The target is a ferroxidase from Nematocera.

Target sequence: MNPNDFIATSLIDSVTYETVCSDTLESLCDYFEEVIEETAALKHADVTYGDGVLTVKFGPPHGTYVINRQSPNRQIWLSSPTSGPKRYDFVPNKRTINEGYWLYRHDGMTLHQLLQQEISAIVGRKLDFFALPHSQPPKAD

Starting binder: SKEEKIKRLKEIIKELKRLIKKLEEVEKSGDKKKRKEVYKEVRDFLEKYYGKYMKAENANIEDVIMENKFLLKQAEKKLKKLQ

Structure prediction before any mutation:
């Protein structure tokens, strides 16, 4: 896939952005709570979500993930203890603008791809971030 | 205590302003050796004040700057509410 095909300023309006951003953060919050509850080594990890800020504290040696709404830019911002800060743009699907995925333009990976790789490594098993809304690009036409 | 929270926030704000200036200088110069050094300072800062353990040597400098600026705004907002 050509990286330039992923370069899109957000073309969605603010109402659509708030909807897809909220859907994304809420589904991530629910999934992190599920993963932590099902992972004995992480039962004391802390997940909080409010005011558009999702915070997942795993504690040493893993650290804290922060994933938050950034409405002025129509972005989601990630602070990863493993890979550092990243700002994601929403790429809407061609057929349905309120469906899509969150793209990091500098490496072409999605938010959910990064979380799939990093969080699975923390918990020691394969997770399924790709089952969540707005997690993957559509198949090519 | 309130006084301890205010002292901690002032330390955070001072350090963030210093780090942002260094990051912007490195962004302008493009010096990768100095970037590595400043990234170590950012990692130590985040670990000390935010409990964040960081390994990210290859983070994009623009994103690192924006994260530090966001933290600065949040710290200044919190300090204002306590005073």
């Amino acid at each position: 896939m050509n990286p330039n095909d992923f370069i899109a300023t957000s073309l969605i309006d603010s109402v659509t952005y708030e909807t897809v951003c909220s859907d994304t953060l809420e589904s991530l919050c629910d999934y992190f709570e599920e993963v932590i509850e099902e992972t004995a080594a992480l039962k004391h990890a802390d997940v909080t979500y409010g005011d558009g800020v999702l915070t997942v504290k795993f504690g040493p040696p893993h650290g804290t993930y922060v994933i938050n709404r950034q409405s002025p830019n129509r972005q989601i911002w990630l602070s990863s203890p493993t890979s550092g800060p990243k700002r994601y743009d929403f790429v809407p699907n061609k057929r349905t603008i309120n469906e899509g995925y969150w793209l990091y333009r500098h490496d072409g990976m999605t938010l959910h791809q990064l979380l799939q790789q990093e969080i699975s490594a923390i918990v020691g098993r394969k997770l399924d971030f790709f089952a969540l809304p707005h997690s993957q690009p559509p198949k090519a036409d | 205590s309130k006084e301890e929270k205010i002292k901690r926030l002032k330390e955070i704000i001072k350090e963030l302003k210093r780090l942002i200036k260094k990051l912007e200088e490195v962004e302008k110069s493009g010096d990768k050796k100095k970037r590595k050094e400043v990234y170590k300072e950012v990692r130590d800062f985040l670990e000390k004040y935010y409990g964040k353990y960081m390994k990210a040597e290859n983070a994009n400098i623009e994103d690192v700057i924006m994260e530090n600026k966001f933290l600065l705004k949040q710290a200044e907002k919190k300090l204002k509410k306590l005073q």

All structures and changes in binding described here were computed, and none was measured.

## Candidate 1

Met66Ala/Leu72Lys was predicted to improve binding. In the binder's third helix, alanine still lay against the target's Trp77 and Arg87, as methionine had, so a long side chain seemed unnecessary. Position 72 had no lasting target contact before or after. Neither swap could be credited alone, and both entered the working design.

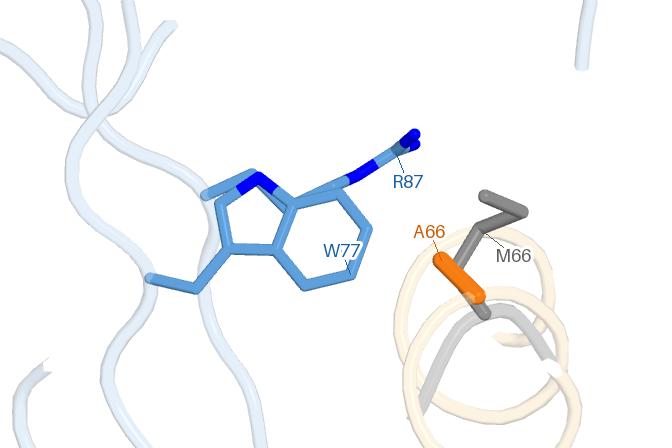
Met66Ala beside target Trp77 and Arg87, with the old side chain gray, the new one orange and target residues blue. Dashes in these pictures mark polar contacts in a single prediction; the text follows the consensus of the predictions, so the two can differ.

## Candidate 2

Met54Phe/Phe70Tyr was predicted to be harmless but brought no gain. In the binder's loop, Phe54 grazed target Gly84 and Pro85, losing methionine's light touch on Pro81. Tyr70 met target Gln70 and Trp77 just as phenylalanine had, while binder Lys52 lost a hydrogen bond to target Ser79. The pair was set aside.

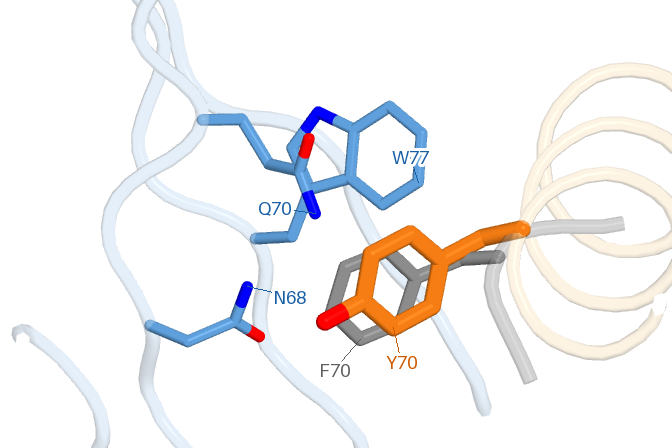
Phe70Tyr with target Asn68, Gln70 and Trp77.

## Candidate 3

Glu67Tyr left predicted binding about the same. The helix glutamate had hydrogen-bonded to target Ser79 and rested on Pro85, whereas tyrosine packed against both. Binder Lys52 also lost its bond to Ser79, so added packing may have offset lost polar contacts. The working design was unchanged.

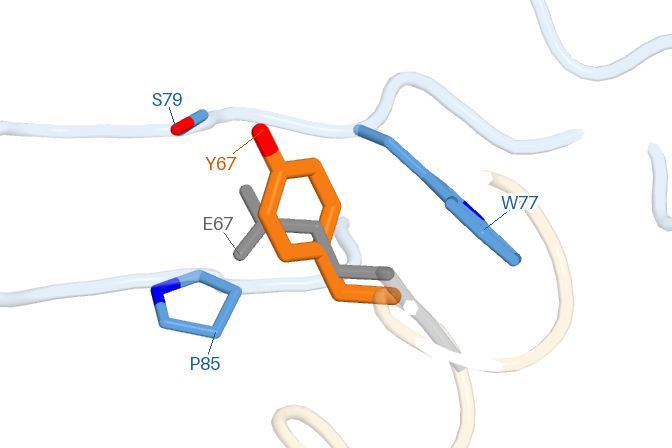
Glu67Tyr with target Trp77, Ser79 and Pro85.

## Candidate 4

On its own, Phe70Met was predicted to be helpful. Phenylalanine had contacted target Gln70 and Trp77, while methionine kept only Trp77. A flexible side chain may have fitted the tryptophan's indole better than a rigid ring did. Met70 was carried forward.

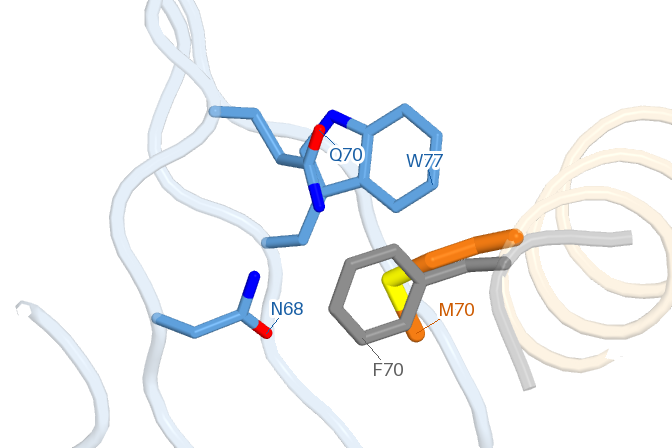
Phe70Met with target Asn68, Gln70 and Trp77.

## Candidate 5

Asp63Glu/Ala66Asp was predicted to impair binding severely, and the binder could no longer be placed reliably. Its Asp63 had formed a salt bridge with target Arg87, hydrogen-bonded to Tyr104 and packed against Pro85 and Lys86. Lengthening it may have upset that geometry, or Asp66 may have pressed a charge against target Trp77. Both swaps were dropped.

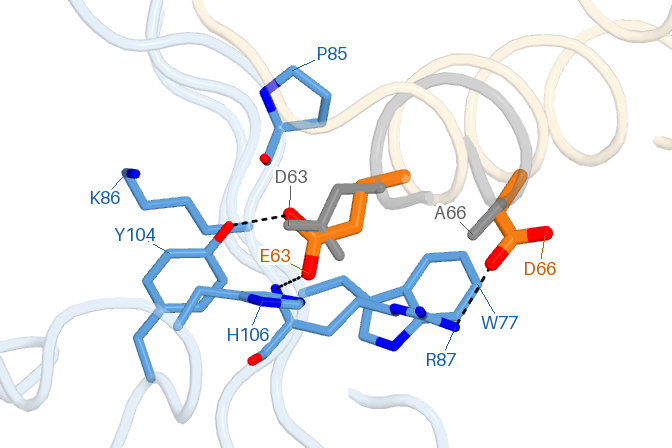
Asp63Glu/Ala66Asp with target Trp77, Pro85, Arg87 and Tyr104.

## Candidate 6

For Tyr53Leu/Ala59Gln, the prediction was strongly harmful, with no trustworthy binding pose. In the binder's loop, Tyr53 had lain against target Gly63, and Ala59 had skimmed Ser83, Gly84 and Pro85. Either removing the ring or crowding the alanine's site could have been responsible. Neither swap was kept.

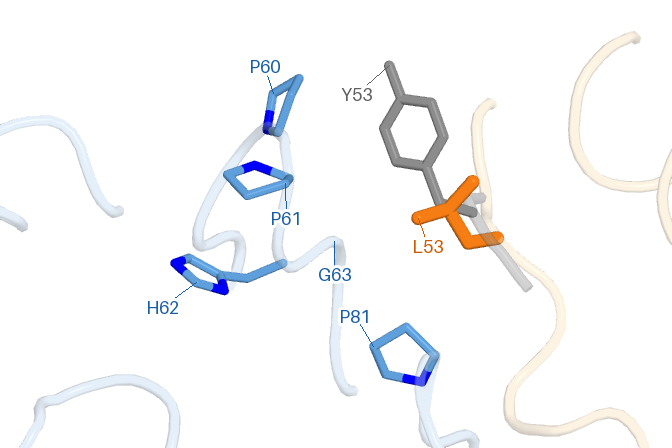
Tyr53Leu, laid onto the earlier design's pose, near target Pro61, His62, Gly63 and Pro81.

## Candidate 7

Asn60His/Glu67Tyr was predicted to improve binding. In the loop, His60 reached target Tyr104 as well as His106, asparagine's only partner. Tyr67 again traded the Ser79 hydrogen bond for packing, and binder Ala56 exchanged contact with target Ser83 for a backbone hydrogen bond to Thr82. Glu67Tyr had earlier been neutral, which pointed toward histidine, but His60 was never introduced alone. Both joined the working design.

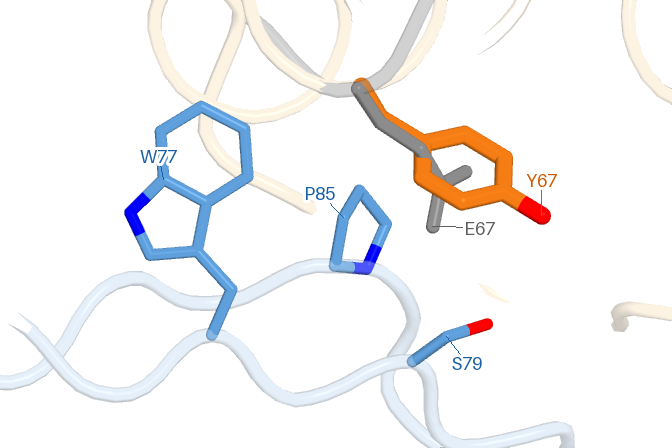
Glu67Tyr with target Trp77, Ser79 and Pro85.

## Candidate 8

Met70Tyr was predicted to be very harmful and was rejected. Tyrosine still met target Trp77, and binder Tyr67 gained a hydrogen bond to Ser79. However, the binder's Met54 left target Pro81 and Gly84, and its Ala56 lost the Thr82 bond. The ring may have shifted the binder enough to loosen its loop.

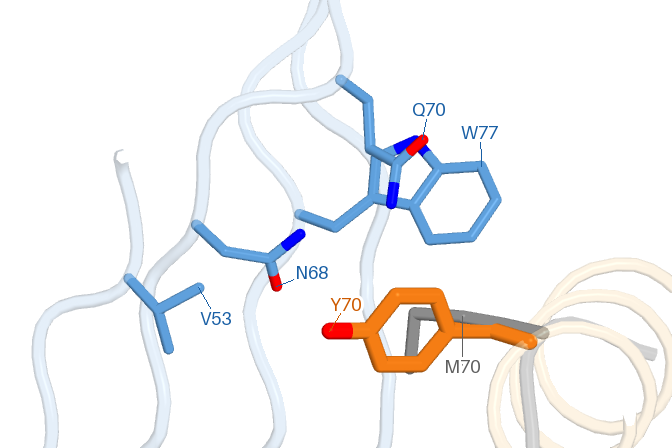
Met70Tyr with target Val53, Asn68, Gln70 and Trp77.

## Candidate 9

Met54Phe alone was predicted to impair binding sharply. Methionine had packed against target Pro81 and Gly84; the ring sat over Gly84 and Pro85 instead, and binder Ala56 lost its bond to Thr82. The swap had been tolerated in candidate 2, before that bond formed, suggesting that its cost depended on the loop's arrangement. Met54 stayed.

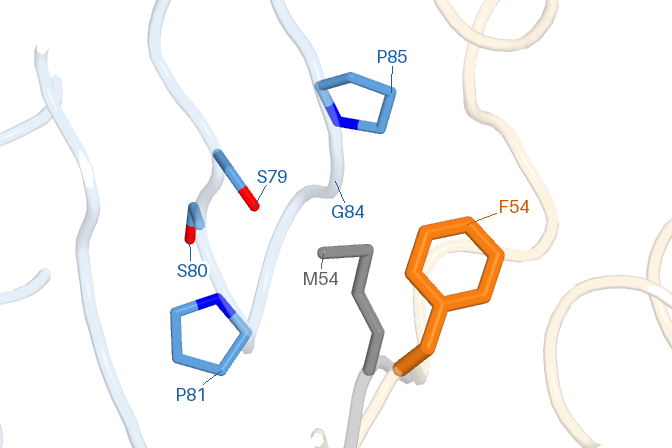
Met54Phe with target Pro81, Gly84 and Pro85.

## Candidate 10

With Met54Phe/His60Asn, predicted binding was much poorer. Phe54 again favored target Pro85 over Pro81, Asn60 kept His106 but lost Tyr104, and binder Ala56 returned from Thr82 to Ser83. Since Met54Phe was already so costly alone, this said little about position 60. The pair was discarded.

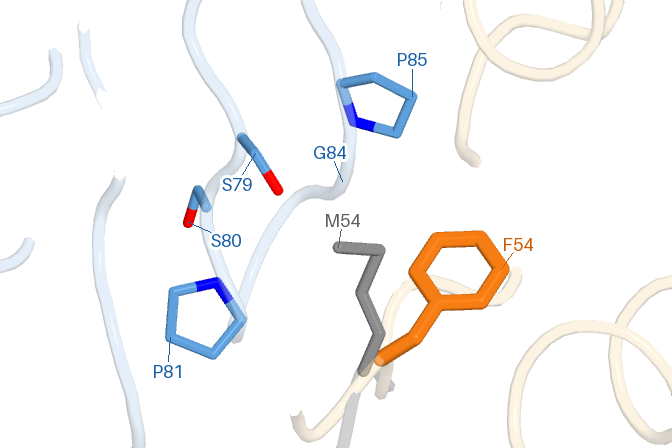
Met54Phe with target Pro81, Gly84 and Pro85.

## Candidate 11

Lys52Leu was predicted to be harmless, though no better, and was not adopted. The loop lysine had only brushed target Val66 and Ser79. Leucine settled against Thr64, while binder Met54 lost contact with Pro81, and these changes may have cancelled.

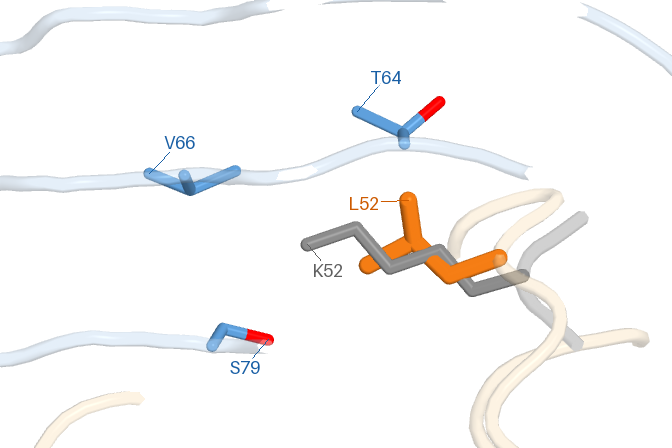
Lys52Leu with target Thr64, Val66 and Ser79.

## Candidate 12

Ala56Ser was predicted to be harmful. Alanine's backbone had hydrogen-bonded to target Thr82, but serine held no stable contact, and binder Met54 slipped off Pro81. A side chain can influence a backbone bond by changing the loop's preferred shape, as may have happened here. Ala56 was retained.

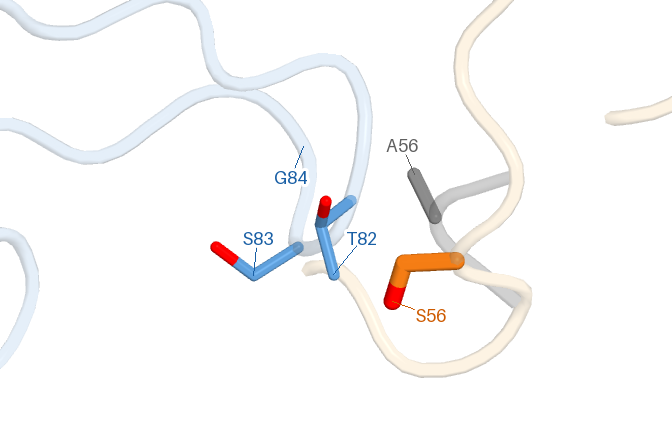
Ala56Ser with target Thr82, Ser83 and Gly84.

## Candidate 13

Ala59Phe was predicted to impair binding greatly. Where alanine had lightly touched target Ser83 and Pro85, the ring packed against both and Gly84. Binder Ala56 gained contact with Ser83, but Asp63 lost target Lys86. Despite the extra packing, the bulk may have pushed the binder out of position. The swap was rejected.

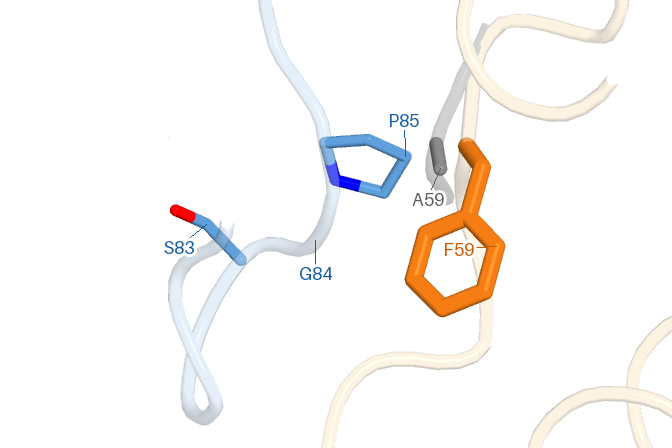
Ala59Phe with target Ser83, Gly84 and Pro85.

## Candidate 14

Met54Phe/Met70Tyr was predicted to be highly harmful, like each swap alone on this working design. Phe54 preserved the contacts with target Pro81 and Gly84, and Tyr70 added target Gln70 to Trp77. Binder Ala56 again lost its Thr82 bond, for which the rings apparently could not compensate. Both methionines remained.

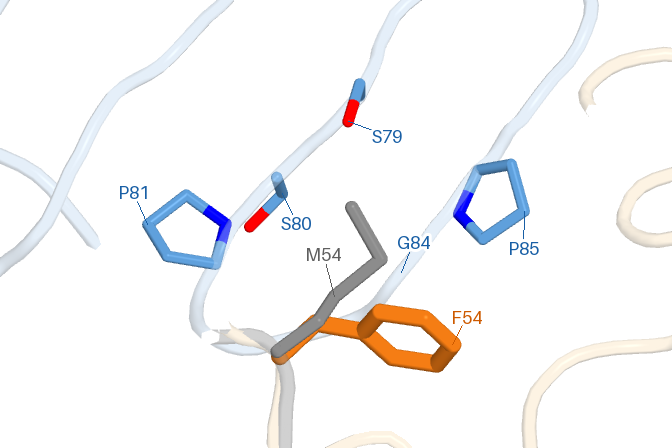
Met54Phe with target Pro81, Gly84 and Pro85.

## Candidate 15

The Ala56Arg swap brought a large predicted impairment. The backbone bond to target Thr82 disappeared, and arginine merely skimmed Pro81, Thr82 and Ser83. As with serine, the loop seemed to sit less well without alanine, so the swap was dropped.

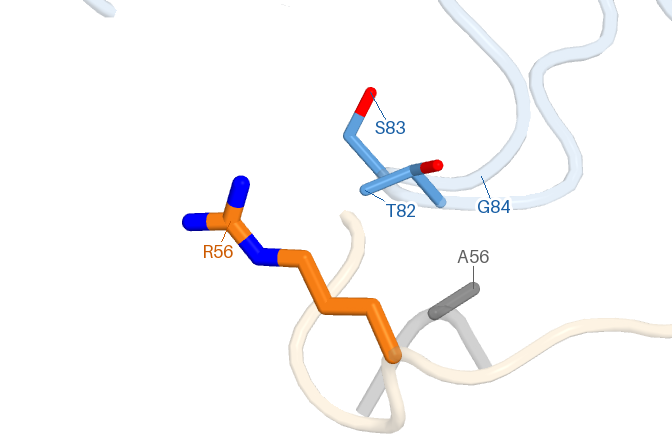
Ala56Arg with target Thr82, Ser83 and Gly84.

## Candidate 16

Lys52Leu/Met54Phe was predicted to impair binding, though less than Met54Phe alone. Leu52 again packed against target Thr64, while Phe54 left Gly84 and only grazed Ser79, Ser80 and Pro81. Binder Ala56 lost its Thr82 bond. Leucine may have softened the penalty, but the pair was not kept.

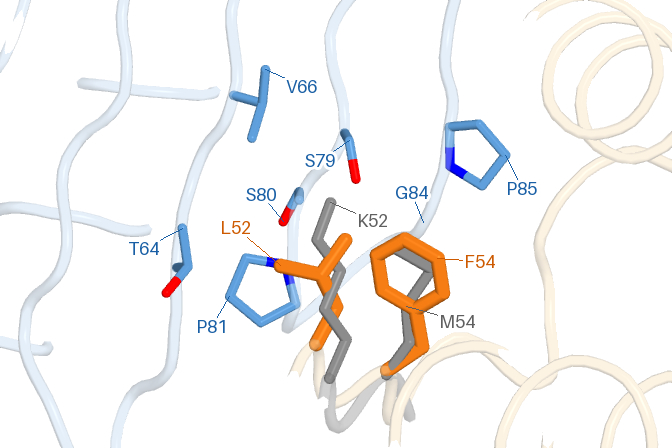
Lys52Leu/Met54Phe with target Thr64, Ser79, Ser80 and Pro81.

## What the predictions favored

The best design was candidate 7, which carried Asn60His/Met66Ala/Glu67Tyr/Phe70Met/Leu72Lys and was predicted to bind far better than the starting binder, with a confidently modelled interface.

Final binder: SKEEKIKRLKEIIKELKRLIKKLEEVEKSGDKKKRKEVYKEVRDFLEKYYGKYMKAENAHIEDVIAYNKMLKKQAEKKLKKLQ

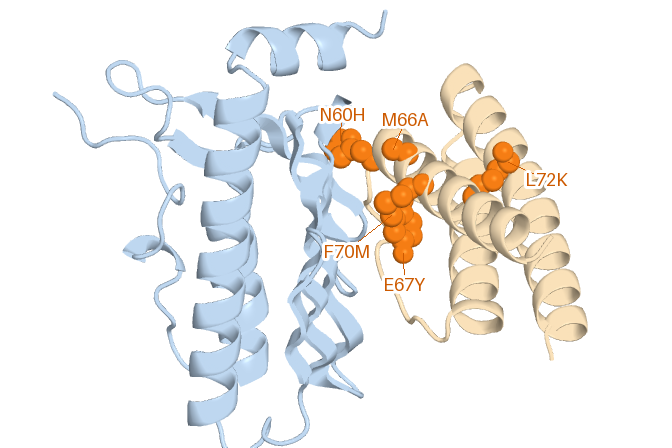
The final complex, with the target pale blue, the binder pale orange and side chains that differ from the start as orange spheres.

Against the target's strands, the predictions favored flexible methionine at binder position 70 on Trp77, with small Ala66 alongside and Val64 and Tyr67 covering target Pro85, although glutamate had served about equally at 67. Binder Asp63 linked target Arg87 and Tyr104, while His60 packed against Tyr104 and His106, and binder Glu62 hydrogen-bonded to His106.

Against the target's loop from Pro81 to Gly84, they favored a close backbone fit, with binder Lys55 bonded to Pro81 and Ala56 to Thr82, supported by methionine at 54 and alanine at 59. Binder position 52 accepted lysine or leucine.

Once that fit had formed, the predictions argued against phenylalanine at binder positions 54 or 59, tyrosine at 70, and serine or arginine at 56. Asp63Glu/Ala66Asp and Tyr53Leu/Ala59Gln were also disfavored, though only as pairs. Extra packing was generally a poor trade when it cost the backbone bond to the target's Thr82.